The surface covered by this binder was a patch of helices, strands and loops on an HTH marR-type domain-containing protein from Thermoproteota, where exposed hydrophobic side chains lay among charged ones. The binder was a helical minibinder of 80 residues. All structures and effects on binding described here were computed by a structure prediction model, and none was measured at the bench.

Target sequence, possibly one domain of the protein: MPAPGQRTKELKTFSAKVVTPEHIKRDPRKMKLLHIIAHVKAISEKGLTHLLYLLKTEKGIDLGYNFVVIGNKPMSKQVLDELMMLLYAGLIEHNPRNKKLQLTSQGAEFLEQNRLPDDEIRDILSAVDELKPKIEPIEMEVELAAGGRRGRRF

Starting binder: NEENMTLEEIFEKQKETLKELGLGRYVKVAEWAINNEDYIPEFYRAAAIASVAAKEGQEKLAKQAEEELEYLLKEMEAQQ

The predicted pose of the binder on its target:
């Protein structure tokens, strides 16, 4: 029987969750996402979310993310959650100049030591290459915004 | 599951979450953003990060969410 204030107790126990590379390597979705970021080298969060949406809708490659399309812009809380886990594990970072996501040195080593088999990732990366031209306008918009007053946002 | 919700339903739920997290100062930003299409994705992202930060107990994420909400508050105020 739940006591009154049980939700308050969960909020009161707000504590840092430890996310480690060991947990990440056992998660194929996070590993695929890491491969994608490594492959494109640098990509904004907005561009990555759109890329993952197009992988699902145009290439039939469903990594398990759900999307809400708002004003023709796909959004996903699951993608955001996944990215925050990779950031906290120290495997990716925001580039200080342009705020785009990229692998850290630790992340690059981790990926090299724990690469998915080629037959699990090859088709995904090939599809990513085919979709990159559709992402370029988004990446250019983000880069322009980053260079102006509006561009201080992530 | 947000895939089955209208935009209005999503924003109402996000306003509730902000209040629960002590970020009620930004509820008016949600009300403004839903009527200012260019800011809808930015508000959604900021509120989603706040929710993730609370769920995962991550102070750095919570600070990021508040900074993004504060930016949007200033954008709202600049239009008035």

Each mutant was made from, and compared with, the best binder so far, called the baseline.

I10L weakened predicted binding. The binder's I10, in helix 1, had rested against target V68, and with leucine the complex could not be placed reliably. Both side chains are hydrophobic and equal in size, so their branching may have mattered.

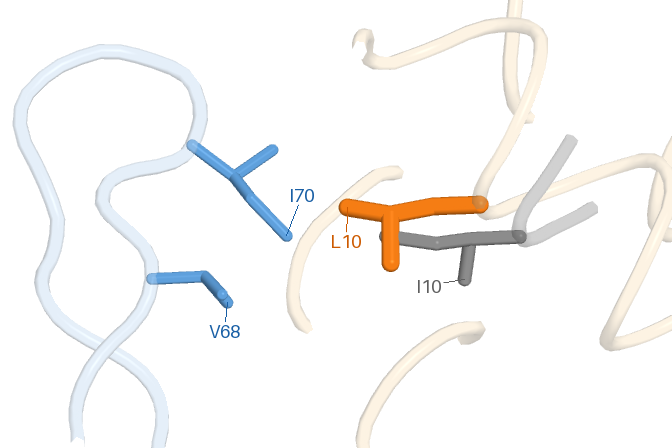
I10L beside target V68 and I70, with the old side chain gray, the new one orange and target residues blue. Dashes in these pictures mark polar contacts in a single prediction; a bond that most other predictions lack is treated as absent in the text.

P41F underperformed in silico. The proline, in binder helix 3, had touched target K73 and M75. The mutant's docking was uncertain, so one can only infer that this version of the interface did not readily accommodate the ring.

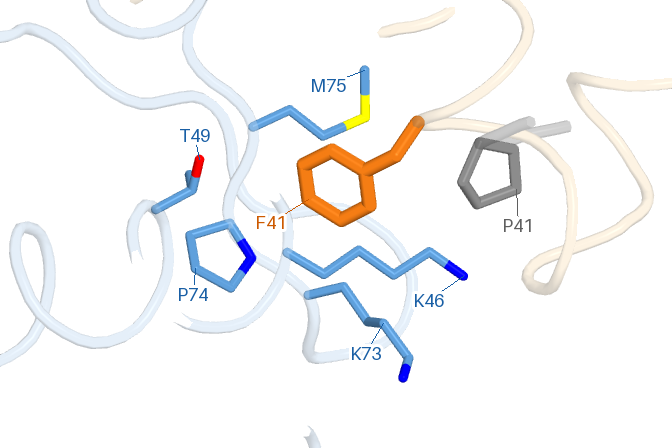
P41F with target K46, T49, K73, P74 and M75.

Y44F/R45F was predicted to be damaging, and gave no dependable binding mode. In helix 3, the binder's Y44 had leaned on target I70 and M75, while its R45 formed a salt bridge with target E45. Losing that charge pair was a plausible cause, but the arginine mutation was never tested alone.

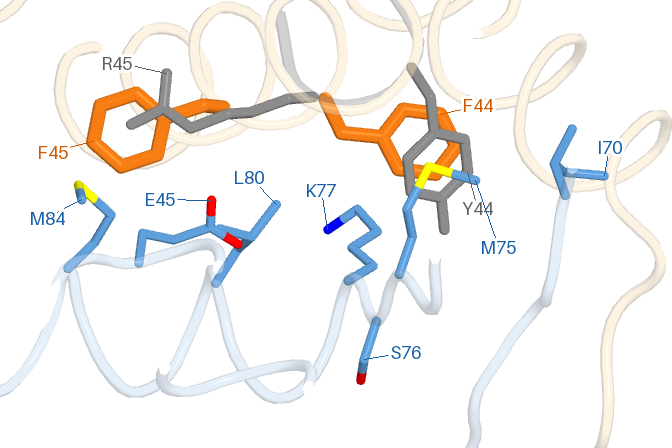
Y44F/R45F among target residues including E45, I70, M75 and K77.

With L72F, predicted binding was far weaker and the binder's placement doubtful. The leucine, in helix 4, had made no lasting contact with the target, so the contacts did not explain the loss.

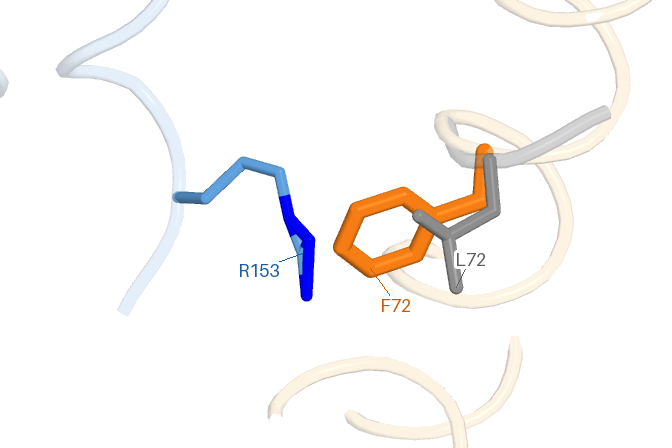
L72F overlaid on the baseline pose, near target R153.

A53I/G57Y underperformed badly in silico, with no convincing complex. Binder A53 in helix 3 had grazed target F14, and binder G57, in the next loop, had skimmed the target loop from F14 to K17. Added bulk or the loss of a flexible glycine could have been responsible, though neither mutation was isolated.

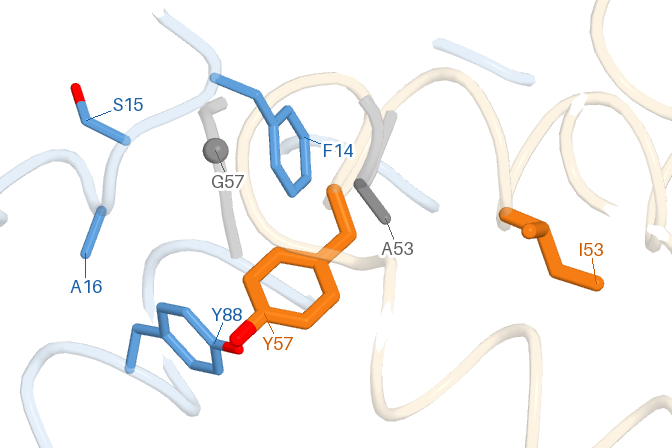
A53I/G57Y overlaid on the baseline pose, with target F14, S15, A16 and Y88.

E56L made predicted binding far stronger and became the baseline. The glutamate in helix 3 had formed a salt bridge and a backbone hydrogen bond with target K17 and touched target M85, but it also sat near the negative charge of target D81. Leucine instead lay against target M84, the binder shifted, and its E59 gained a salt bridge with target K12. Relieving the repulsion and offering a hydrophobic group to the methionines probably outweighed the lost bonds.

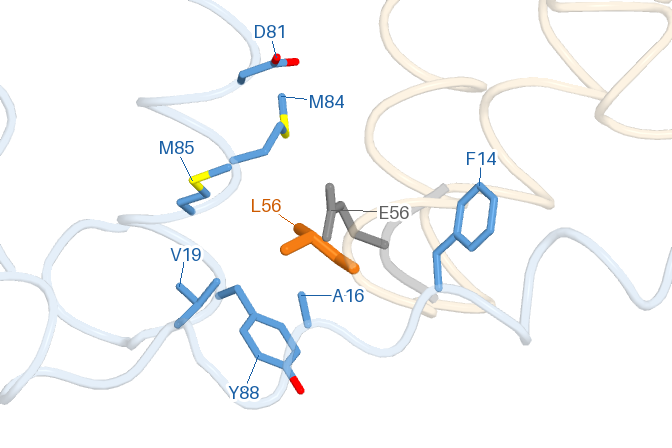
E56L among target residues including D81, M84, M85 and Y88.

Y44W was predicted to be severely damaging. The tyrosine now nestled against target I70, M75 and S76 and hydrogen bonded to the backbone of target K77. Tryptophan left the docking unresolved, perhaps because its double ring was too large for that space.

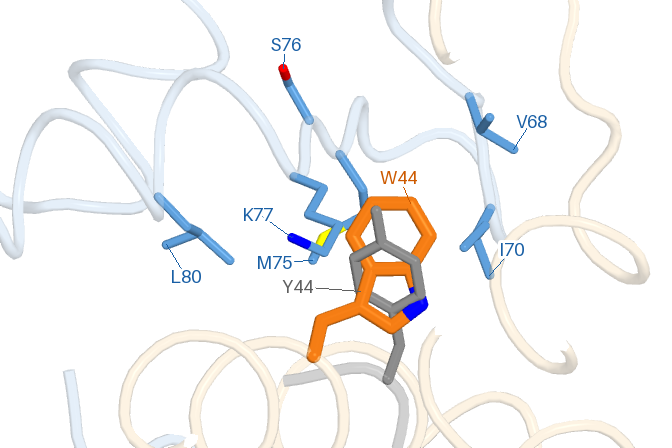
Y44W with target V68, I70, M75, S76, K77 and L80.

P41F, now on top of E56L, was predicted to be tolerated, changing little, and was not kept. The ring traded proline's contact with target I70 for target K46 while retaining target M75. As the binder shifted, its Y44 and R45 reached target L80, but its A48 left target K77 and its E59 lost the bridge to target K12. Gains and losses apparently cancelled.

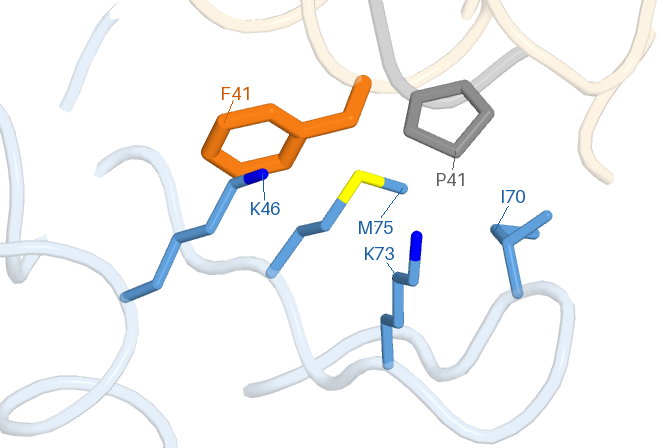
P41F with target K46, I70, K73 and M75.

Y44F on its own greatly outperformed the baseline in silico and was carried forward with E56L. Without the hydroxyl, the hydrogen bond to the target backbone disappeared and the ring settled against target M75 and K77. The binder moved again: its E2 approached target Q78 and D81, and its M5 backbone bonded to target N66, while its E3 left target K56 and N66 and its I10 left target V68. A plain ring may have allowed a better seating. The result also cast suspicion on R45F in the earlier pair, although that baseline was different.

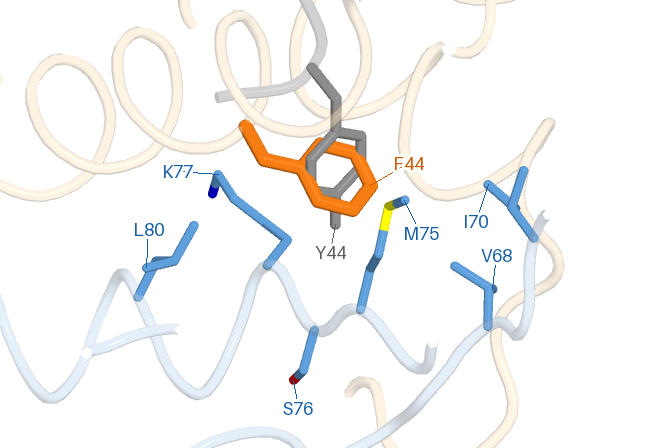
Y44F with target V68, I70, M75, S76, K77 and L80.

Predicted binding was weaker with E2N. In the binder's N-terminal loop, asparagine kept the contact with target Q78, removed a like charge near target D81 and added a backbone hydrogen bond to target N66. Elsewhere, binder L21 moved from target L11 to F14. The local changes looked helpful and did not account for the outcome.

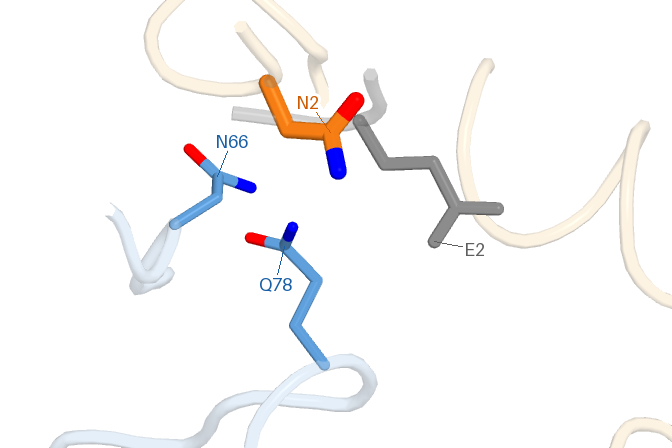
E2N beside target N66 and Q78.

E37K underperformed by a wide margin in silico. Old and new side chains in this binder loop both touched target I70, though binder I10 lost the contact it now had with target K77. The charge reversal may have disturbed the binder's seating, but the contacts said little about so large a drop.

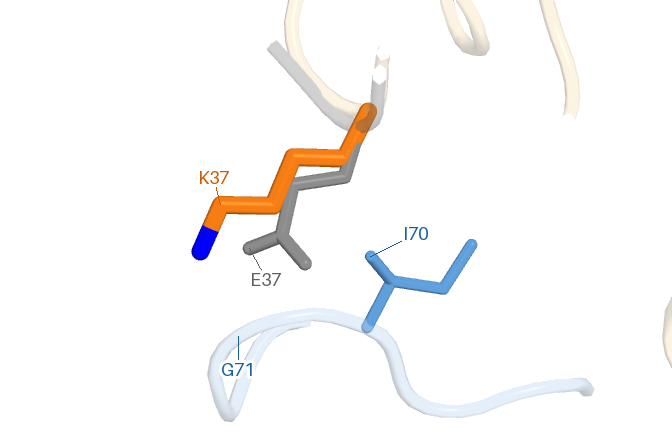
E37K beside target I70 and G71.

I10H was predicted to be highly damaging. Isoleucine had lain along target K77, and histidine yielded no trustworthy pose. Together with I10L, this suggested a need for isoleucine's shape as well as its hydrophobicity.

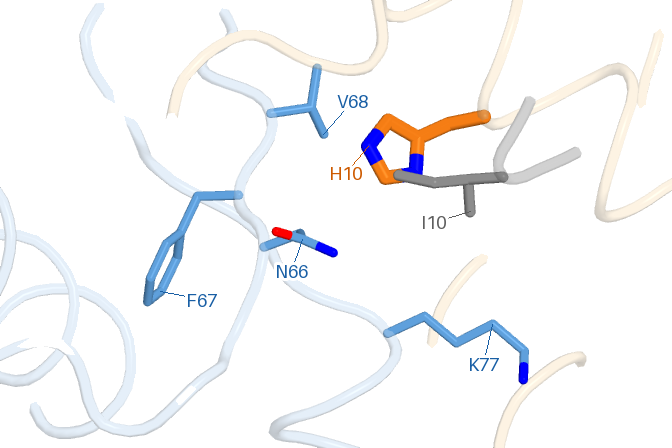
I10H with target N66, F67, V68 and K77.

E37D left predicted binding much weaker. Aspartate kept the charge but shortened the side chain that had reached target I70, and the binder's position became uncertain. Since the longer lysine also did poorly, both length and charge probably counted here.

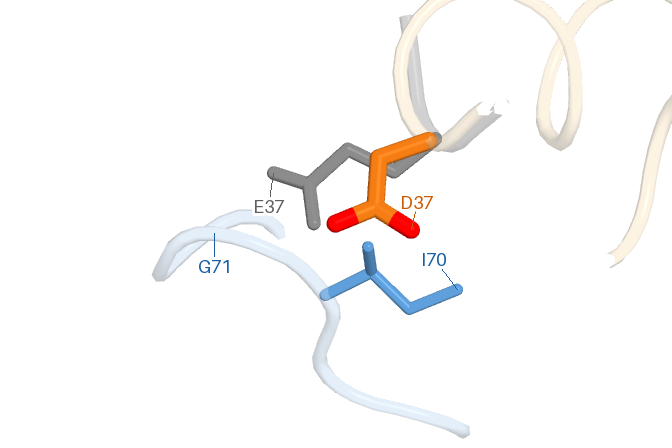
E37D beside target I70 and G71.

L21Y markedly underperformed in silico. From helix 1, tyrosine kept leucine's contact with target L11 and added target F14. However, binder I10 came off target K77, binder R45 came off target M84, and binder E2 moved away from target D81. The extra contact at the edge seemed to cost packing in the middle.

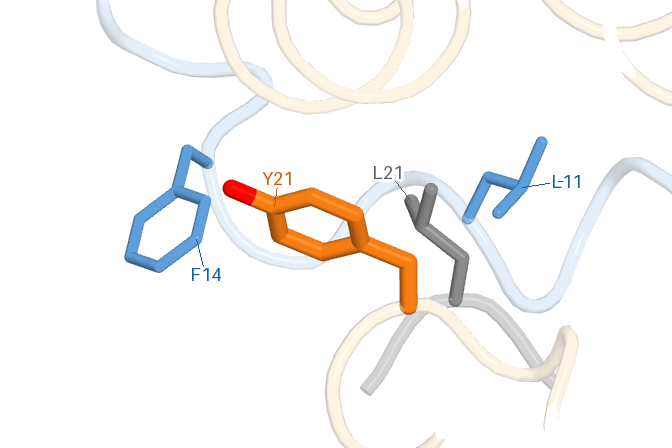
L21Y beside target L11 and F14.

For E66V, predicted binding was far weaker. Neither residue at this helix 4 position held on to the target. Binder V52 gained target Y88, while binder E2 left target Q78 and D81 and binder I10 left target K77. The effect was presumably indirect, possibly through valine's poor fit to helices.

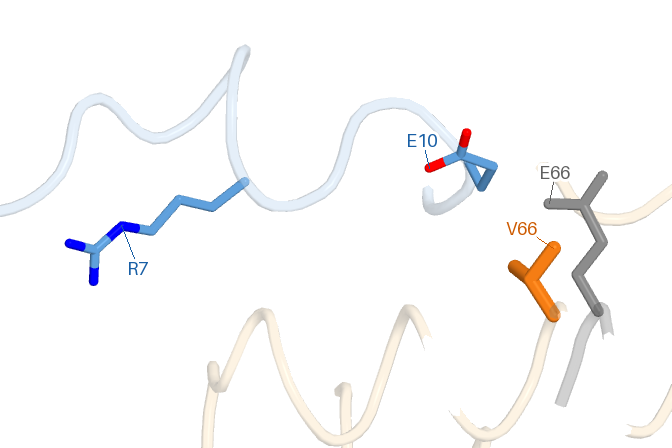
E66V with target R7 and E10.

P41F/A62V was predicted to be advantageous, and both mutations were kept. Where proline had touched only target M75, phenylalanine spread across target E45, K46, M75 and L80, and binder R45 gained packing against target E45. In helix 4, alanine had brushed target L11, whereas valine made no persistent contact. Binder M5 lost its bond to target N66, and binder L21 left target L11. The ring offered the more visible explanation, but neither mutation was tested alone on this baseline, and P41F had not helped on earlier ones.

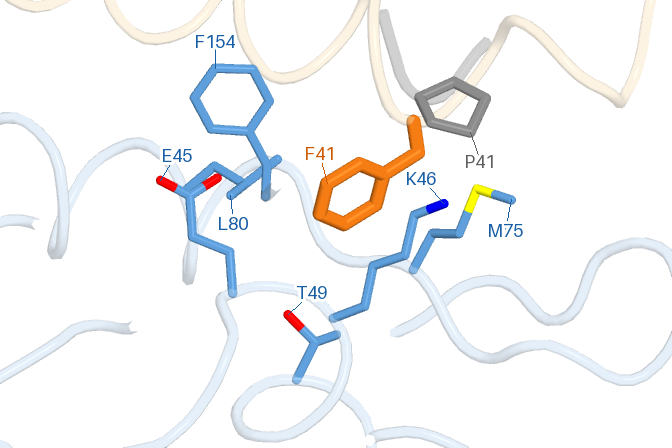
P41F with target E45, K46, T49, M75, L80 and F154.

L56F performed about level with the baseline in silico and was not adopted. Leucine had by then settled against target V19, M85 and Y88, with a backbone hydrogen bond to target K17. Phenylalanine touched just target K17 and V19, and binder V52 lost target M85. The site seemed to accept a larger hydrophobic residue without benefiting from it.

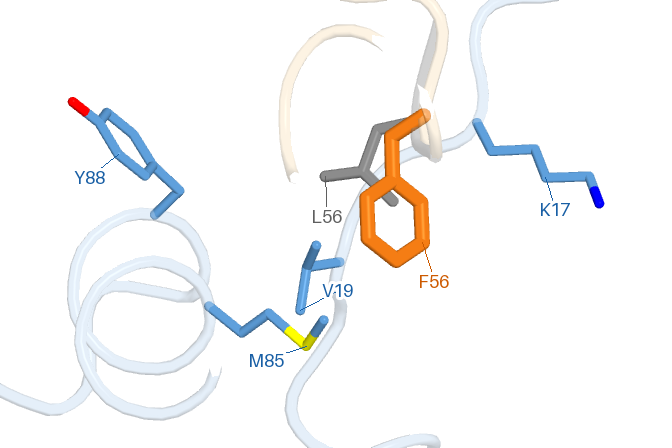
L56F with target K17, V19, M85 and Y88.

The best design was therefore P41F/Y44F/E56L/A62V, which far outperformed the start in silico and had a confidently predicted interface.

Final binder: NEENMTLEEIFEKQKETLKELGLGRYVKVAEWAINNEDYIFEFFRAAAIASVAAKLGQEKLVKQAEEELEYLLKEMEAQQ

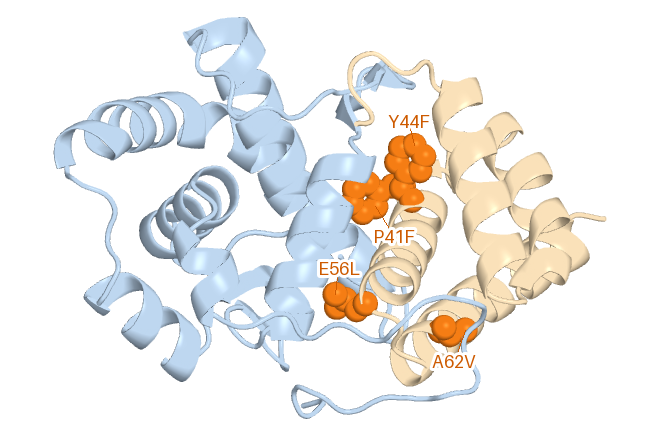
The final complex, with the target pale blue, the binder pale orange and the side chains of P41F/Y44F/E56L/A62V as orange spheres.

Against this target, the predictions favored a largely hydrophobic face on binder helix 3. At one end, I40, F41 and F44 covered the target's I70, M75 and neighbors, with phenylalanine preferred to tyrosine or tryptophan at 44. The ring at 41 was favored only alongside the other three mutations. Further along, binder A48, I49, V52 and L56 covered the target helix from L80 to Y88, with a hydrophobic residue preferred to glutamate at 56.

Polar contacts framed that face in the model: binder R45 and E42 paired with target E45 and R149 respectively, binder Q14 and S51 hydrogen bonded to target K77, and binder Q58 bonded to target K17 and Y88. The predictions also favored keeping the binder's isoleucine at 10 and glutamate at 37. They disfavored larger aromatics at binder positions 21 and 72, valine at 66, and added bulk at 53 and 57 together, even though most of those positions hardly met the target.